User: The target is aminoglycoside N(6')-acetyltransferase from Bacillales.

Target sequence: MNNSLINNGARLVPYSEVHFKKTVEWLNNQEIREMFGLTNKVNLKTHCEWINSLNNTKIWAIYDQEINHYCGNILLFSNPSHHSAFIQIYIGEPRSKGKGIGFSSMNAVLKYGFEKMKINRIWLKVFSDNERAISLYEKLGFSLEGYERESHFNGRTFKDQLIYSILYREWKTRKRG

Starting minibinder: DLKDEISVKFFMIQQMSFSFDRNDPRVKQFKKEKRDLYKLFQKGGDDDKIYKDAQKLLSDFKKYQKEEEEKAKKQ

Predicted complex (target, then binder):
Amino acid sequence: MNNSLINNGARLVPYSEVHFKKTVEWLNNQEIREMFGLTNKVNLKTHCEWINSLNNTKIWAIYDQEINHYCGNILLFSNPSHHSAFIQIYIGEPRSKGKGIGFSSMNAVLKYGFEKMKINRIWLKVFSDNERAISLYEKLGFSLEGYERESHFNGRTFKDQLIYSILYREWKTRKRG
Amino acid sequence: DLKDEISVKFFMIQQMSFSFDRNDPRVKQFKKEKRDLYKLFQKGGDDDKIYKDAQKLLSDFKKYQKEEEEKAKKQ
Repeated sequence: MNNSLINNGARLVPYSEVHFKKTVEWLNNQEIREMFGLTNKVNLKTHCEWINSLNNTKIWAIYDQEINHYCGNILLFSNPSHHSAFIQIYIGEPRSKGKGIGFSSMNAVLKYGFEKMKINRIWLKVFSDNERAISLYEKLGFSLEGYERESHFNGRTFKDQLIYSILYREWKTRKRG
Repeated sequence: DLKDEISVKFFMIQQMSFSFDRNDPRVKQFKKEKRDLYKLFQKGGDDDKIYKDAQKLLSDFKKYQKEEEEKAKKQ
């Protein structure tokens, strides 16, 4: 019943136990670990503890539709009291990067969040030096709303984060193909 | 490994915080407590004590999350 979402080049299915092993591999990859501020290894036990700790959170596994391969995850952390949600996405498989999968996956979850969950605001954080992700979010219609100086420690250095958001009224005025 | 478990508890607190307003004073306090404990962890402090303190902090945050869910149901 947690319906699969299909959008041009990406297929999103509900996250489940079958995805845990690959996700643990990705979370132990240096680039992704730094993104999440993880300084030590994750294993299946600790990953299960994390998944079981989440409330009001939907997770989809992202499949690269061209090669039918599990390649990343997208998470939506909702705050029902304020009709707001935080979104995170990562593509863990290098060969699936640069194919528009991030754009398609974000687009599908934005639609789901705004239309099915009746969310008013979806927001995210991105490192100030991540020009590629910033370009993606601006293309999706996100607007810059804040700057958090040295708000993230990646285990070695402090990173600045930008806060971007998109409102329902902004999203619904956009044309979709 | 105990250090791995400690690290994941810090991560869990951070991830759980995304379901709240980033300007919520209670969330800011939890994140500050996590940050202070994390500094002790990086310095190579007493891992058994740090584990217990991290577990307590995570438990306190879970209690707060439950309280907020109950408020939302009554609205």

All structures and binding changes here are predictions, not measurements. What does the binder variant D4N/D21E do?

Reply: Predicted binding is improved. In the binder's loop, D21 only grazes target N79, whereas the longer E21 reaches a salt bridge with target R121 and a hydrogen bond with S84. In helix 1, N4 keeps the hydrogen bond to the target's K41 backbone. Glutamate's reach probably helps, though neither mutation is tested alone. This becomes the parent sequence.

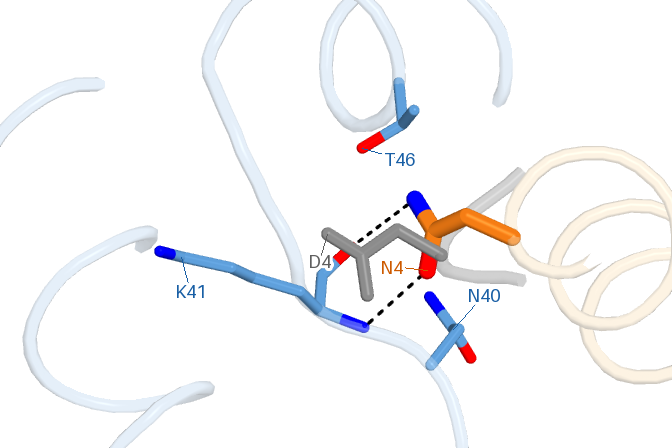
D4N near target N40, K41 and T46, with the old side chain gray, the new one orange and target residues blue. Here and below, any dashes link polar atoms that lie close in one sampled model; some don't hold up in repeat predictions, and the text doesn't count them.

User: What about F11Y/Y38L?

Reply: It scores far below the parent sequence. Y11 in helix 1 meets target L38 and W50 as F11 does, while L38 in binder helix 2 loses a faint touch on target T39. Binder N4 also loses its hydrogen bond. The added hydroxyl may suit this nonpolar patch poorly.

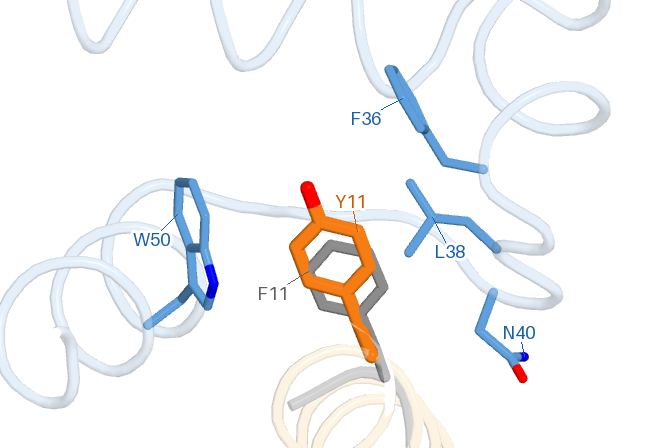
F11Y beside target F36, L38, N40 and W50.

User: And V8L/F20H?

Reply: Predicted binding is essentially unchanged, so the parent sequence stays. Position 8 in helix 1 keeps target T46 and trades N40 for E49. Loop position 20 only brushes target N79 and W123 with either ring.

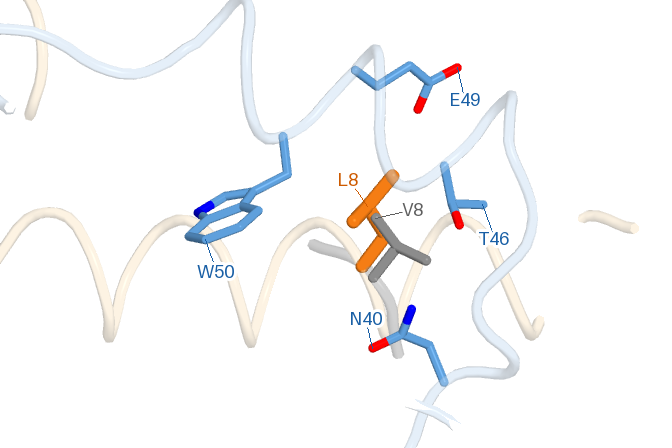
V8L beside target N40, T46, E49 and W50.

User: How does K9Q/F11M fare?

Reply: It is predicted to bind far more weakly. In helix 1, neutral Q9 gives up the salt bridge to target E49. M11 still touches target L38 and W50, but a flexible chain may fill that space less well than a flat ring. Either mutation could be responsible.

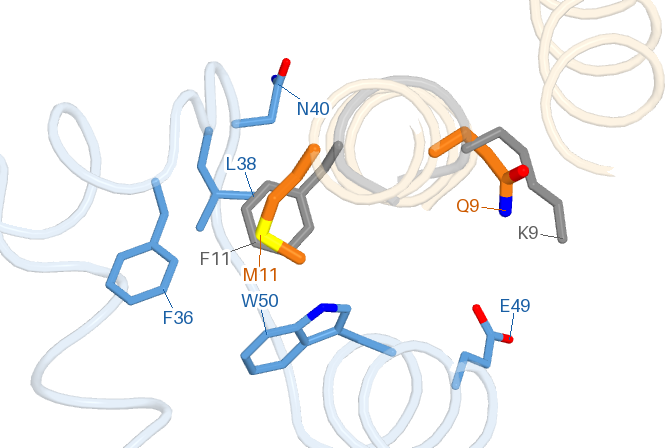
F11M and K9Q with target F36, L38, N40, E49 and W50.

User: What happens with K9E/E21K?

Reply: Predicted binding is sharply reduced, and the binder cannot be placed reliably. Both mutations reverse a charge in a salt bridge, binder K9 with target E49 and binder E21 with target R121, so repulsion is a plausible cause.

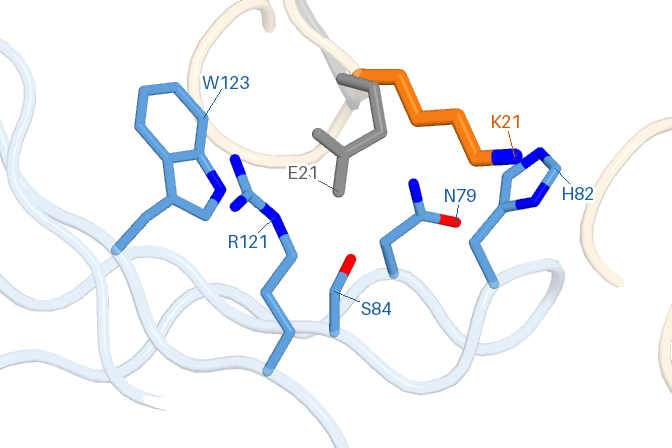
E21K overlaid on the parent sequence's pose, near target H82, S84 and R121.

User: And F18L/E68F?

Reply: This variant underperforms badly in silico. L18 in helix 1 still lies against target F77 and F86. In helix 3, F68 rests on target N79 and S81, replacing a backbone hydrogen bond to S81. That lost bond or leucine's smaller surface may matter, but the contacts do not clearly explain so large a drop.

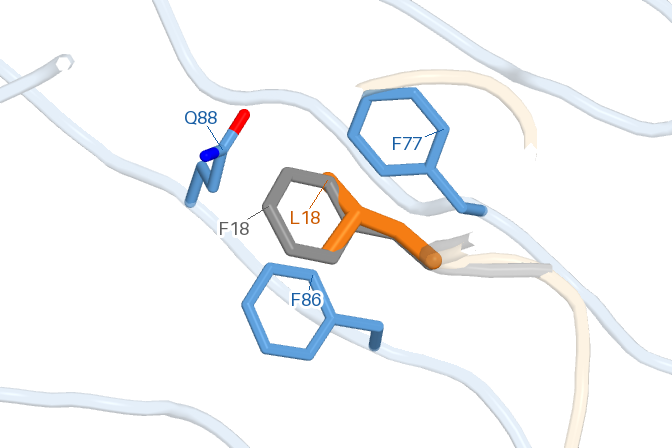
F18L beside target F77, F86 and Q88.

User: What does V8F/F18K do?

Reply: It is predicted to strengthen binding. F8 keeps valine's contacts with target N40 and T46 and extends to E49 and W50. K18 stays against target F77 and F86, presumably through its hydrocarbon stem, and adds a hydrogen bond to Q88 that neither phenylalanine nor leucine can offer. Either gain may count, and both mutations enter the parent sequence.

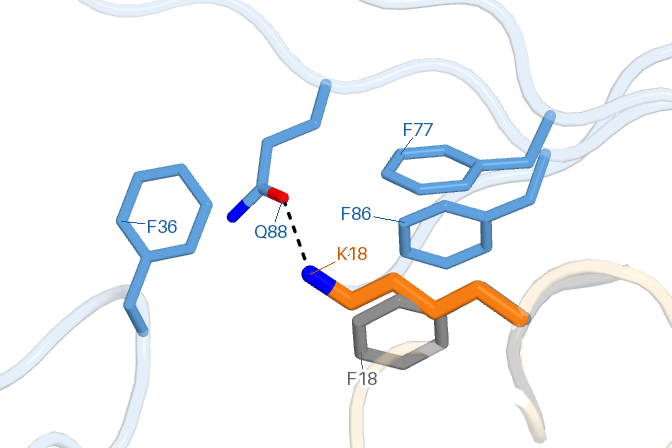
F18K beside target F36, F77, F86 and Q88.

User: How about E21P/A72K?

Reply: It scores far lower, with no dependable binding arrangement. Proline cannot reproduce E21's bonds to target S84 and R121, and it constrains the loop. In helix 3, lysine may also crowd the spot where the small A72 meets target P80.

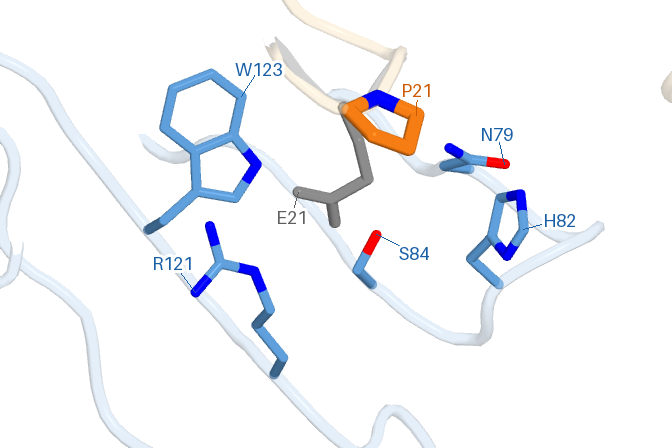
E21P overlaid on the parent sequence's pose, near target N79, S84 and R121.

User: And F8H/E21A?

Reply: Predicted binding is reduced. H8 forms hydrogen bonds with target E49 and the T46 backbone but leaves W50, while A21 loses target S84 and R121. Binder K9's salt bridge also disappears. The new polar contacts apparently do not repay these losses.

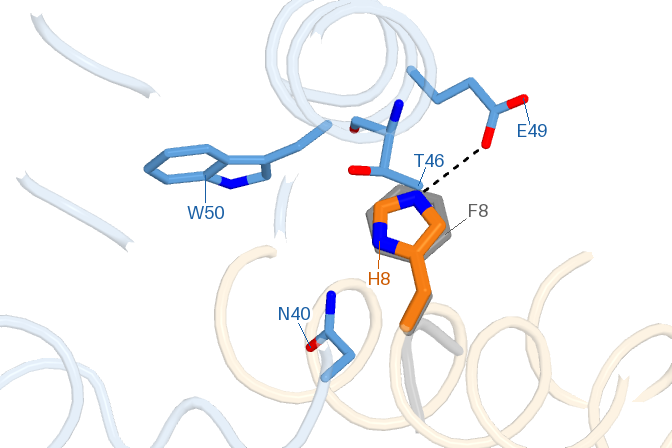
F8H beside target N40, T46, E49 and W50.

User: What about Q15A/E21D?

Reply: It is predicted to weaken binding greatly, and its placement is uncertain. Alanine removes the helix 1 side chain that leans on target W50, and aspartate keeps E21's charge with less reach toward target R121. The starting binder docks with D21, however, so the shorter acid may not be the whole explanation.

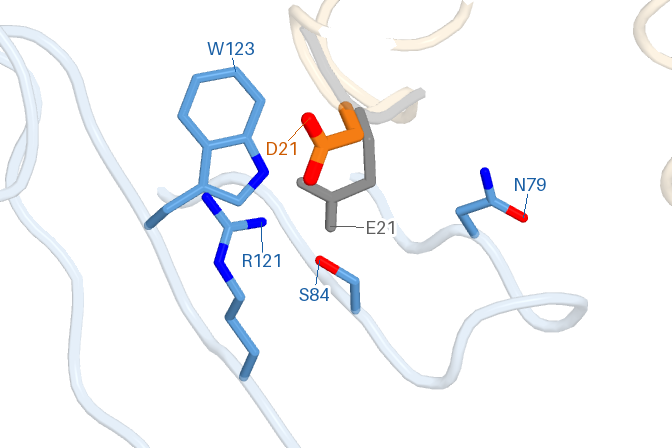
E21D near target N79, S84, R121 and W123.

User: How does S19N/R22Y fare?

Reply: It outperforms the parent sequence in silico. Where S19 in helix 1 makes a backbone hydrogen bond to target N79, N19 bonds to target T57 and the backbones of N55, N56 and S78, and touches F77. Its amide suits this site by both donating and accepting hydrogen bonds. In the loop, Y22 retains arginine's contacts with target W123 and I163, exchanging a salt bridge to E148 for a hydrogen bond to E145. Binder Q75 also gains bonds to target S81 and H83. The credit cannot be divided, and both mutations carry forward.

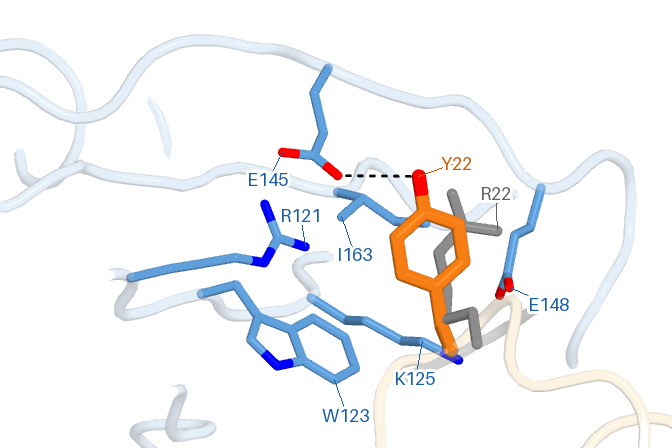
R22Y among target W123, E145, E148 and I163.

User: What happens with E21K/Y38R?

Reply: The variant is predicted to bind more weakly. K21 settles against target H82, abandoning S84 and R121, and binder Y22 and Q75 lose their hydrogen bonds. R38, like the tyrosine, only skims target T39, which makes position 21 the likelier cause.

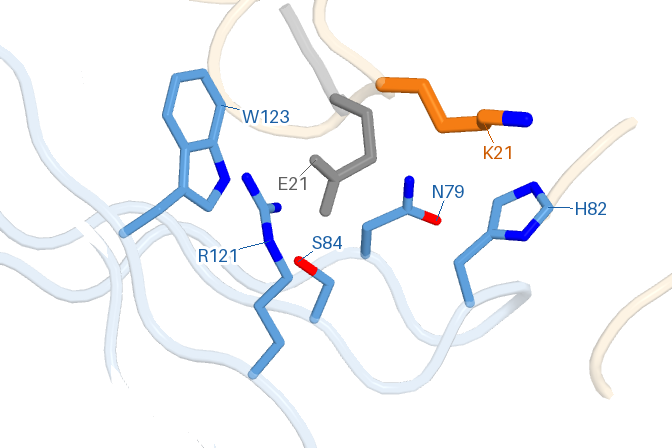
E21K near target N79, H82, S84 and R121.

User: And K31E/E69L?

Reply: It scores about level with the parent sequence and is not kept. In helix 2, E31 removes a positive charge near target K125 but finds no lasting partner. In helix 3, L69 swaps a hydrogen bond to target N56 for nonpolar contact with P80. These effects may be small or may cancel.

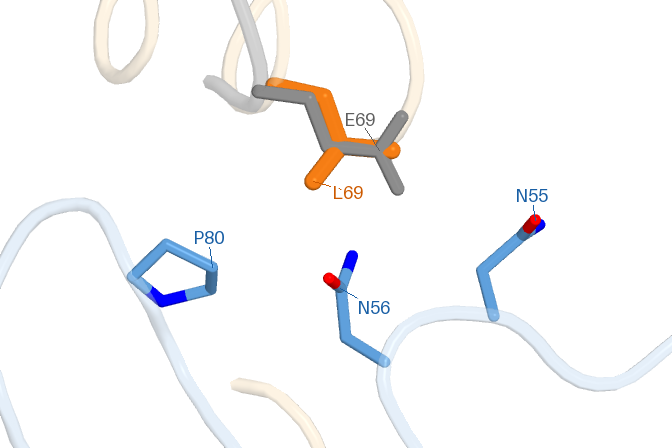
E69L beside target N55, N56 and P80.

User: What does E21T/Y22V do?

Reply: Predicted binding is greatly reduced. T21 loses target S84 and R121 and merely grazes N79. V22 keeps target W123 but lets go of I163 and E145. Both side chains seem too short to span the gap from the loop.

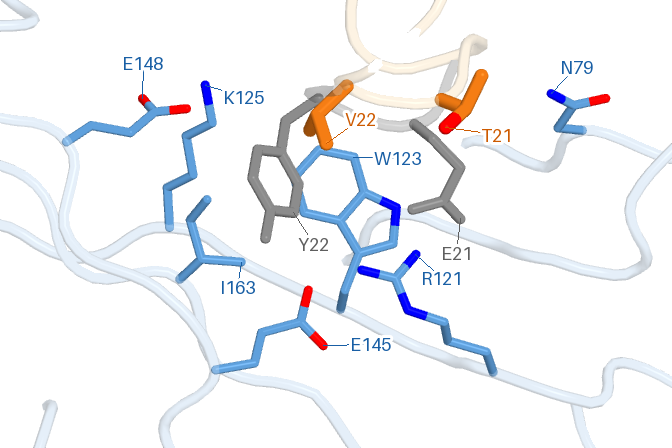
Y22V and E21T with target N79, R121, W123, E145 and I163.

User: How about E21K/Q65E?

Reply: It scores far below the parent sequence. K21 loses glutamate's partners and finds no others, and E65 in helix 3 loses a marginal contact with target N55. Binder N19 also loses its bonds to target N55, N56 and T57, suggesting that the disturbance spreads beyond the mutated sites.

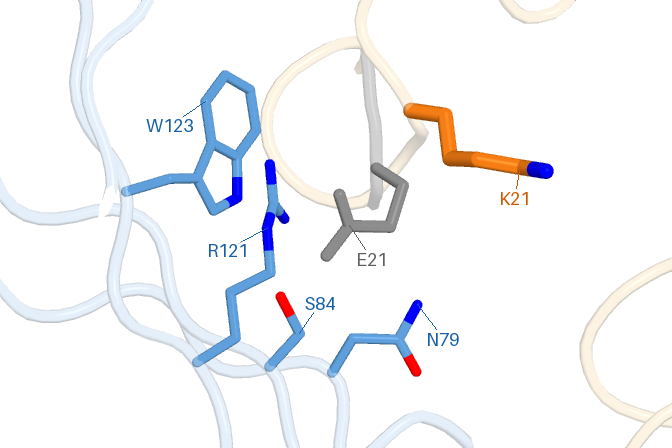
E21K near target N79, S84, R121 and W123.

User: And N19K/E21D?

Reply: It underperforms by a wide margin in silico. K19 bonds to target N55 and N79 but lacks asparagine's links to N56, T57 and S78. D21 makes no stable contact, again suggesting that negative charge needs enough reach. Binder A72 and Q75 lose their contacts too.

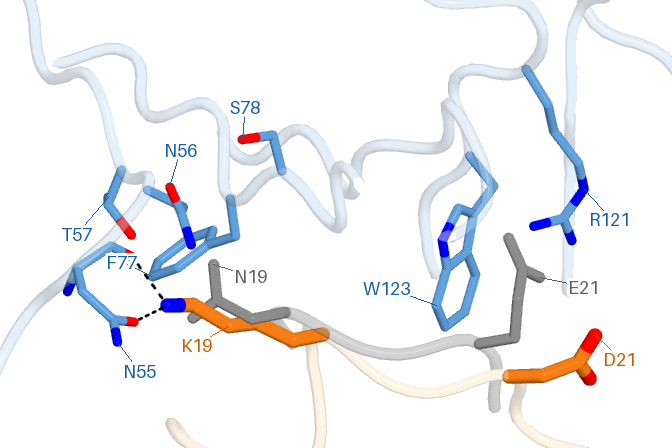
N19K and E21D with target N55, N56, T57, S78 and R121.

User: Which design is best overall, and what does this target want from a binder?

Reply: The best carries D4N/V8F/F18K/S19N/D21E/R22Y. It is predicted to bind far more tightly than the starting binder, with a confidently modelled interface.

Final sequence: DLKNEISFKFFMIQQMSKNFEYNDPRVKQFKKEKRDLYKLFQKGGDDDKIYKDAQKLLSDFKKYQKEEEEKAKKQ

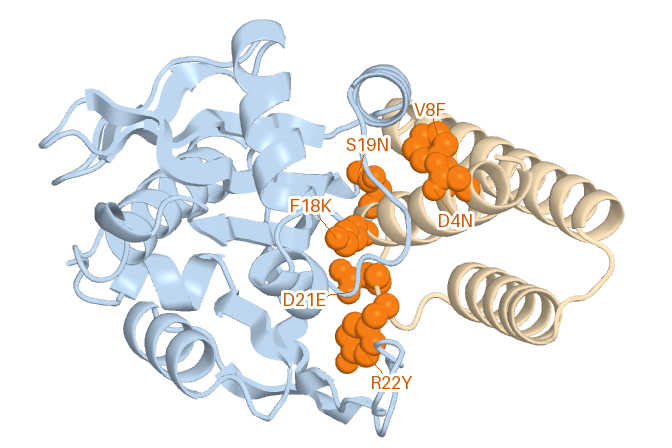
The final complex, with the target pale blue, the binder pale orange and side chains that differ from the start as orange spheres.

The predictions favor an interface carried by binder helix 1 and the following loop, though every mutation comes paired, so individual roles are inferred. They favor phenylalanines at 8 and 11, joined by Q15, around target W50. At 18 they favor a long chain with a polar tip, lying along target F77 and F86 to reach Q88, and at 19 an amide that bonds to the target backbone around N55 and S78.

The most consistent preference is glutamate at 21, facing target R121 and S84: every variant that replaces it scores lower. Beside it, tyrosine at 22 covers target W123 and I163 while bonding to E145. Binder E68, A72 and Q75 add support around target P80 and S81, whereas positions 20, 31 and 69 appear more tolerant.

The predictions disfavor shortening, neutralizing or reversing the charge of E21. More tentatively, they disfavor tyrosine or methionine at 11, histidine at 8, alanine at 15, leucine at 18, lysine at 19 and valine at 22.